# Designing a minibinder for cobalamin adenosyltransferase

Target, cobalamin adenosyltransferase: MTDKEMINRITENLITSINNSALTLKIAKKIIQKAEEKAEEIKVATVITVVDEGGNLVAVHRMDDSLLISLSASFNKAYTAIALKMPTEKLYDLVLPGKPFYGLESIESGKICVFGGGIPIIKNGRFIGAVGVSGGTIEQDILIANSAIVED

Starting binder: SEEEEERRELRKEARELMEAIKREIRRIEREMREHGGQFSEKNKREMREQLRNLRQDLKELRELYEALGQ

In silico complex, binder last:
Amino acid sequence: MTDKEMINRITENLITSINNSALTLKIAKKIIQKAEEKAEEIKVATVITVVDEGGNLVAVHRMDDSLLISLSASFNKAYTAIALKMPTEKLYDLVLPGKPFYGLESIESGKICVFGGGIPIIKNGRFIGAVGVSGGTIEQDILIANSAIVED
Amino acid sequence: SEEEEERRELRKEARELMEAIKREIRRIEREMREHGGQFSEKNKREMREQLRNLRQDLKELRELYEALGQ
């Protein structure tokens, strides 16, 4: 391998690693499909929302008979998860008085959701977006969201 | 001459690539330090493997950079 060929190989490896860290519609559809499969398995009608790293909507699926409030709730969970780079279920204890995120709910014009069902999407060590699930109990929403991001 | 100029350009390319790799290593290390509690064990293993690969690439480039300076 020539010196130039070595440099080119390492360059291609770095570029490929970085490029494979982006959220695509294809990835979003796969996540939603996995979420729907779990939701159907446990018989819970949900709304599943995927946002990108900027918190912008990429895809949303409303399952039949899901609740109207679940549209905004699923988006808010996804938005919050990527905005803070953490599962929304972890926020409850962090927003209490004396905790690091006390007052957080007041800063994004009502978009911050501090209960479970929002989970970041991570690929190749990068936060590329988030999924939000709403429609069941908080525990059911968390289960569905976790199932959506588990690689088989 | 032309061979020396080519060697200088390769050395410059190697240095620039080393700096890009160092930035990516620092980014991954920061994500693990600041947000590691949000990563699954699978994600953590993938990040550690990525760090190993980047560090190996950095080592190879450093050796090339030194050799091109001789």

All structures and binding effects here are computed, not measured, and may be mistaken.

## Helix 1 and its neighbors

Step 1. What does L17Q/A20L/E31K, on the binder's first helix, do to the starting design, our initial template?

Prediction: Computed affinity decreases sharply, and the binder can no longer be placed reliably. Binder L17 lay against target I7, I10 and T11, while E31 paired with target K85. A polar group on that largely nonpolar patch and a reversed charge could both hurt, though neither is tested alone.

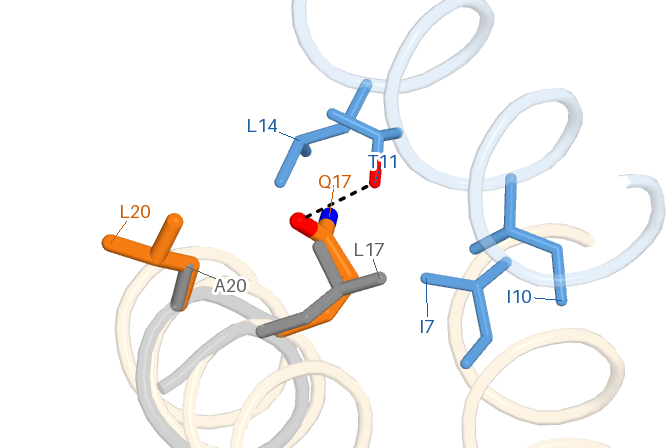
L17Q/A20L beside target I7, I10, T11 and L14, with old side chains gray, new ones orange and target residues blue. In every panel, a dashed line is a polar contact in that particular model; the text follows the consensus of the predictions, so the two can differ.

Step 2. How does Q38L fare at the end of helix 1?

Prediction: It is expected to be harmless, and the template stays. Glutamine touched target K85 and M86 and hydrogen-bonded to the K85 backbone. Leucine instead meets target P87 and F127, apparently an even trade.

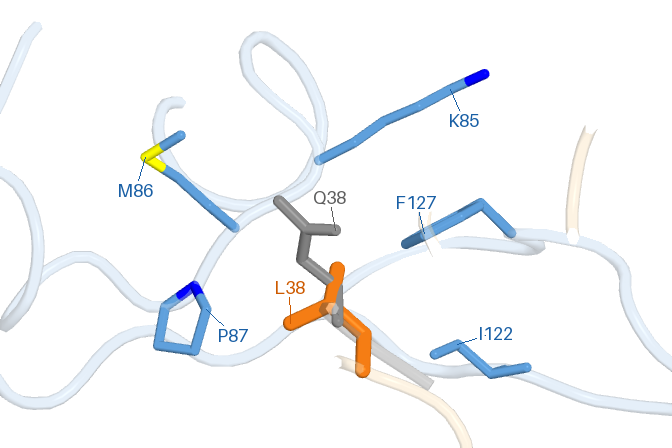
Q38L with target K85, M86, P87, I122 and F127.

Step 3. What about E31M/Q38L/D57E, spanning both helices?

Prediction: The modelled interface improves, making this the template. M31 gives up the salt bridge to target K85 but stays on F127, and L38 covers target P87, I122 and F127. The longer E57 keeps target I10 and hydrogen-bonds to N13, while binder F39 leaves target F127. Since Q38L alone was neutral, the gain probably needs at least one of the other mutations.

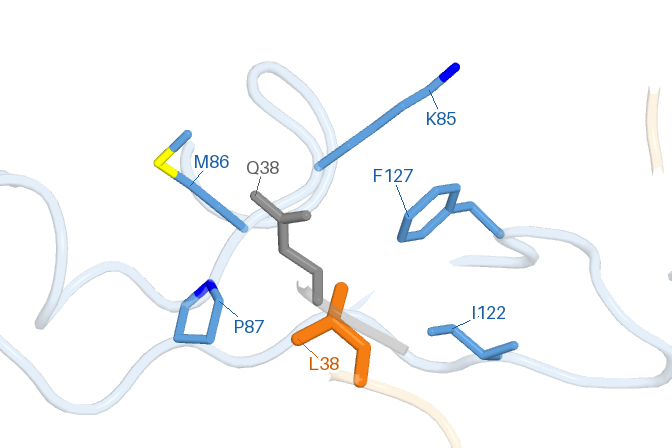
Q38L among target K85, M86, P87, I122 and F127.

## Facing the target's N-terminal helix

Step 4. What follows from A20Q/I21K/L54Q, midway along the binder's helices?

Prediction: The combination is computed to be highly unfavorable. Q20 reaches target L14, but K21 loses isoleucine's packing there and Q54 makes no lasting contact. Binder Q50 also loses its hydrogen bond to target S17. Polar side chains may be poorly suited to this hydrophobic stretch.

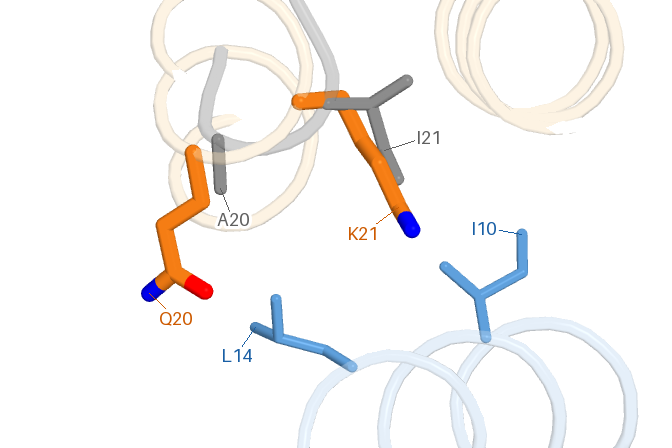
A20Q/I21K near target I10 and L14.

Step 5. Does N53Q, a longer amide on helix 2, make a difference?

Prediction: Modelled affinity hardly moves, so the mutation is left behind. Asparagine had no stable partner on the target, and glutamine only grazes target N13.

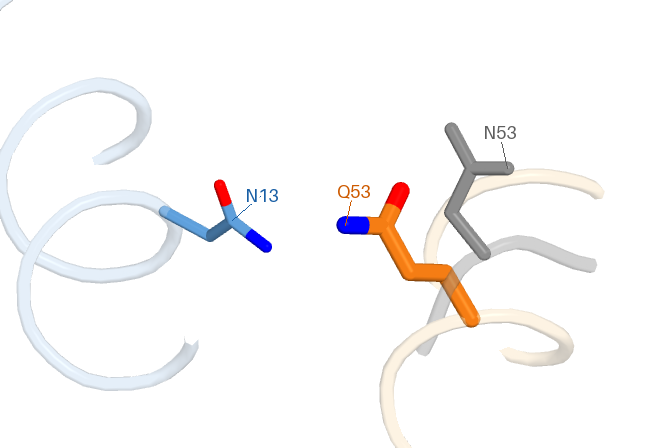
N53Q beside target N13.

Step 6. How does the template respond to A20W/E24Y/L64I?

Prediction: The modelled interface deteriorates badly despite new contacts. W20 rests on target L14 and I18, and Y24 hydrogen-bonds to target S17, but the salt bridges to target R126 and K4 disappear. I64 keeps leucine's target partners, D3, M6 and I7. The two bulky rings may shift helix 1.

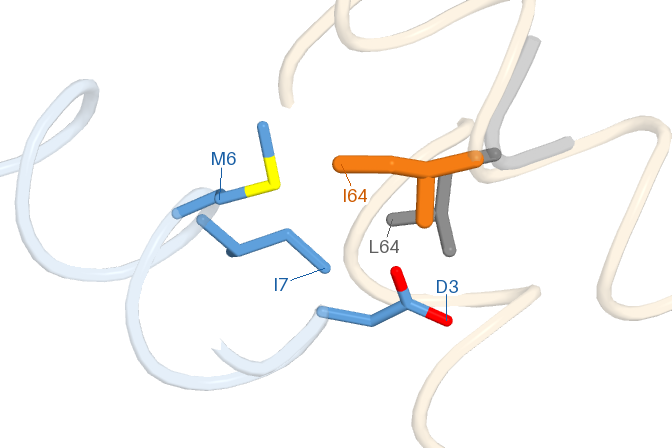
L64I against target D3, M6 and I7.

Step 7. What happens when E60M removes a charge from helix 2?

Prediction: Expected affinity is about the same, and the template keeps E60. Methionine exchanges a salt bridge with target R9 for packing against target M6, suggesting that either interaction serves here.

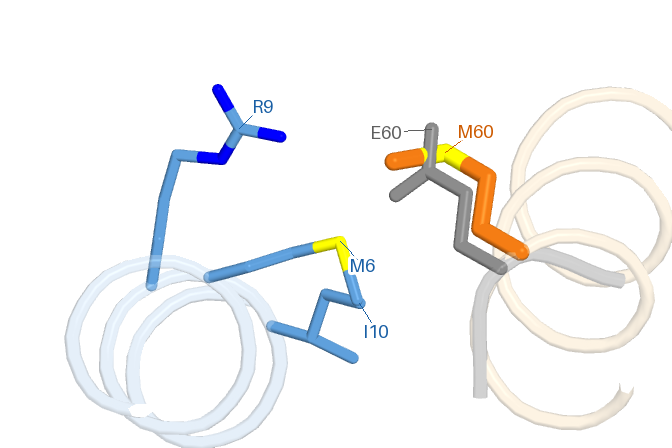
E60M with target M6, R9 and I10.

## Around the binder's turn and along its helices

Step 8. What comes of E2D/E5A/N43Q, at the beginnings of the two helices?

Prediction: Predicted affinity increases, and all three mutations enter the template. Binder positions 2 and 5 have no persistent target contact before or after. Q43 brushes target I122 as well as E151, which asparagine already skimmed. These faint contacts do not explain the gain.

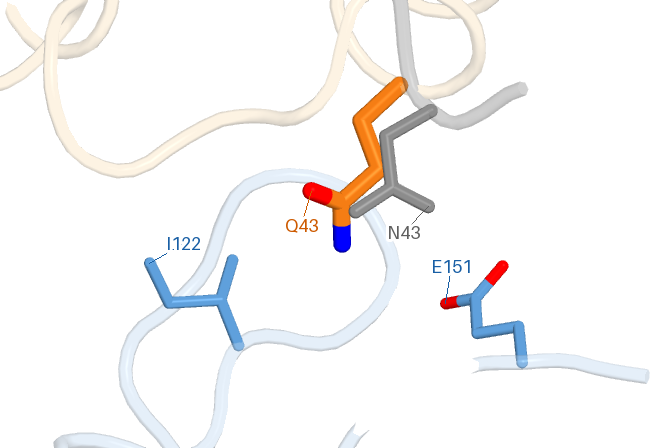
N43Q near target I122 and E151.

Step 9. Where does I21L/M31K/E60I take the design?

Prediction: The set is predicted to be very harmful. K31 keeps target F127 but loses G125 and brings a positive charge near target K85, so repulsion is a plausible contributor. L21 retains target L14 but not I10, and I60 swaps the bridge to target R9 for contact with M6. No single mutation can be blamed.

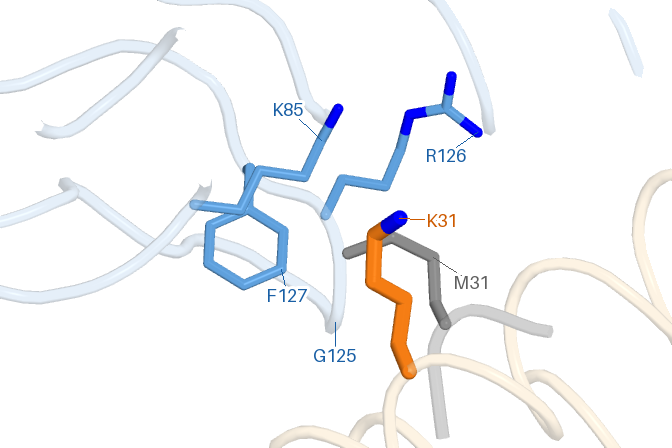
M31K with target K85, G125, R126 and F127.

Step 10. What is the effect of F39L in the binder's connecting loop?

Prediction: This mutation is computed to be favorable and joins the template. Leucine sits against target I122 just as phenylalanine did, and binder M31 now reaches that residue too. The smaller side chain may let its neighbors settle closer to the target's strands.

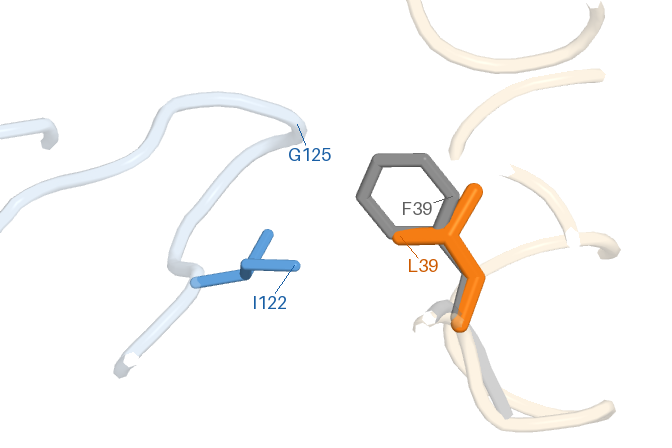
F39L beside target I122 and G125.

Step 11. And L17F/R27Q/L39F, which changes helix 1 and the loop?

Prediction: Computed affinity decreases steeply, with no dependable bound arrangement. L17 had fitted against target I7, I10 and T11, where a ring may be too large. R27 had hydrogen-bonded to the backbone of target G125 and leaned on R126 despite their shared charge. The third mutation reverses the previous step, so all three could contribute.

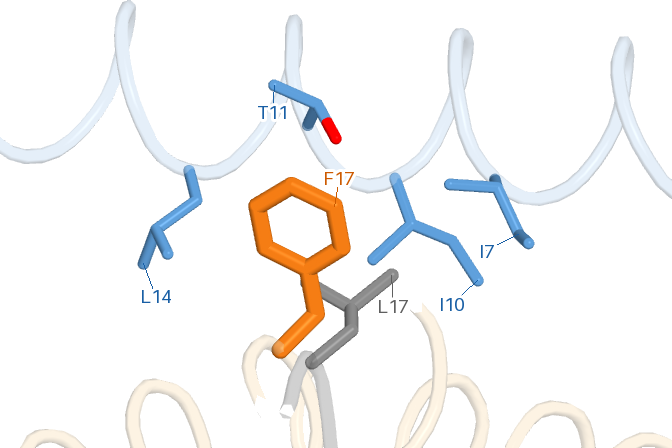
L17F with target I7, I10, T11 and L14.

Step 12. What does A5E/M31E/E57A, which restores two starting glutamates, bring?

Prediction: The modelled interface deteriorates greatly. E31 regains the salt bridge to target K85 but lacks methionine's contacts with target I122 and G125. A57 loses the hydrogen bond to target N13 and scarcely reaches I10. The recovered charge pair seems unable to offset the combined losses.

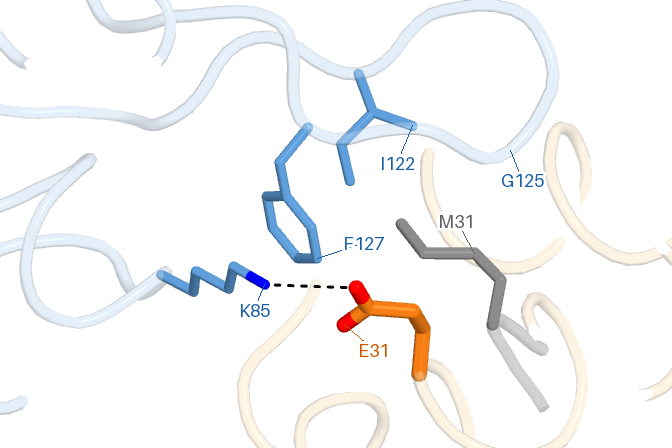
M31E among target K85, I122, G125 and F127.

## The stretch from target D3 to L14

Step 13. How does L64Y fare near the end of helix 2?

Prediction: Tyrosine is predicted to be harmful. It touches target D3, M6 and I7 as leucine did, yet binder L10 and E13 both lose hold of target K4. The larger ring may nudge this end of the interface apart.

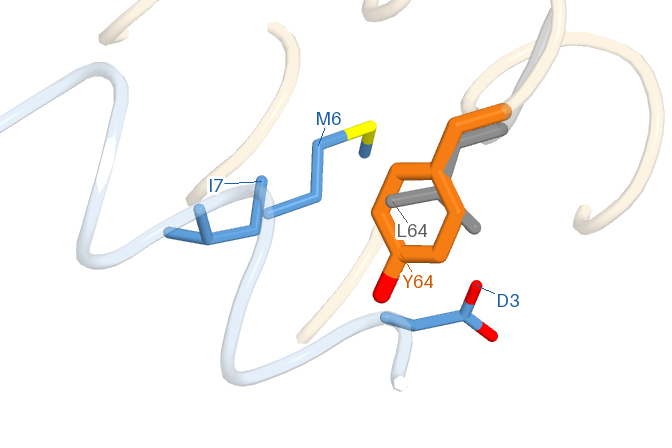
L64Y against target D3, M6 and I7.

Step 14. What results from L10Y/A20G/E57G, one ring and two glycines in the binder's helices?

Prediction: Expected affinity decreases. Binder position 10 moves from target K4 to D3 and I7, and the salt bridge to K4 is lost. G20, like alanine, only skims target L14, while G57 drops the hydrogen bond to target N13. Binder E24 gains contacts with target S17 and I18, but glycine's flexibility may also weaken both helices.

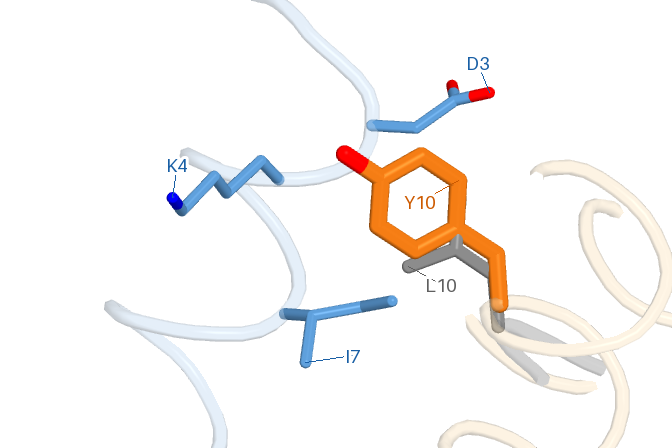
L10Y near target D3, K4 and I7.

Step 15. What if A14M lengthens a small side chain on helix 1?

Prediction: The mutation is computed to be strongly unfavorable. Methionine presses against target I7, which alanine hardly reached, but binder L17 loses that same partner and binder L10 loses target K4. The added bulk appears to displace existing packing.

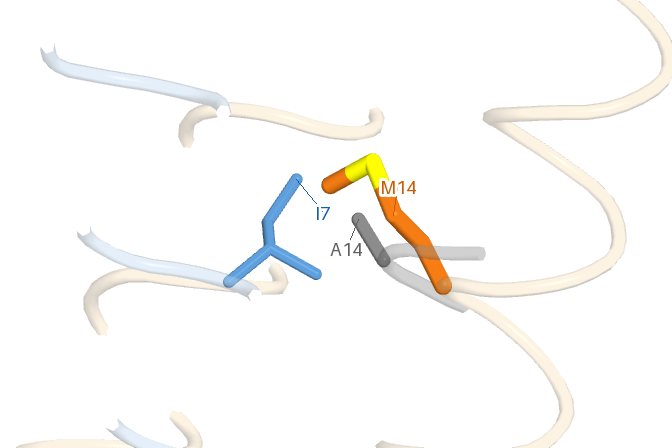
A14M beside target I7.

Step 16. Does shortening a helix 1 side chain with I21V matter?

Prediction: It is predicted to be harmless, without a clear gain, so I21 stays. Valine only brushes target I10 and L14, where isoleucine made fuller contact, suggesting some tolerance for a smaller branched hydrophobe.

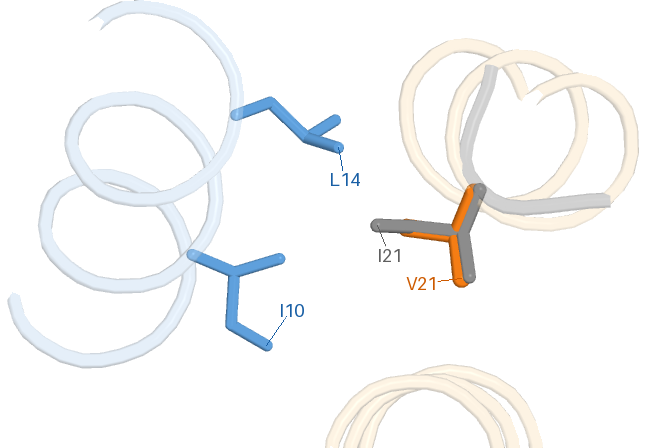
I21V with target I10 and L14.

## The whole interface

The best design is the template from step 10. It carries E2D/E5A/E31M/Q38L/F39L/N43Q/D57E, has a confidently modelled interface and is computed to be far more favorable than the start.

Final binder: SDEEAERRELRKEARELMEAIKREIRRIERMMREHGGLLSEKQKREMREQLRNLRQELKELRELYEALGQ

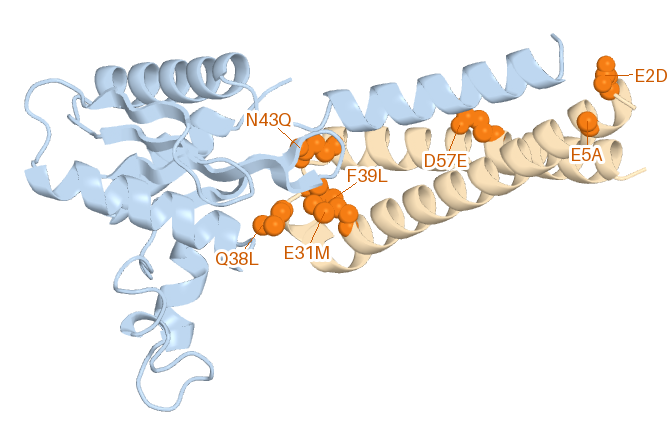
The final complex, with the target pale blue, the binder pale orange and side chains that differ from the start as orange spheres.

Along the target's N-terminal helix, the predictions favor aliphatic binder residues of moderate size: L10, L17, L61, L64 and isoleucine or valine at 21, with a small alanine at 14. Around target P87, I122 and F127, they favor a nonpolar cluster of M31, L38 and L39, although only L39 shows a benefit on its own.

Polar contacts border these patches in the favored design. Binder E13 and E24 pair with target K4 and R126, binder Q50 and E57 hydrogen-bond to target S17 and N13, and binder R27 and Q43 reach the target backbone at G125 and I122. Binder position 60 accepts glutamate or methionine.

The predictions argue most directly against added bulk at binder positions 14 and 64. With less certainty, because the mutations came in groups, they also disfavor a charge at 31, polar residues at 17 or 21, rings at 17, 20 or 24, and a very short side chain at 57.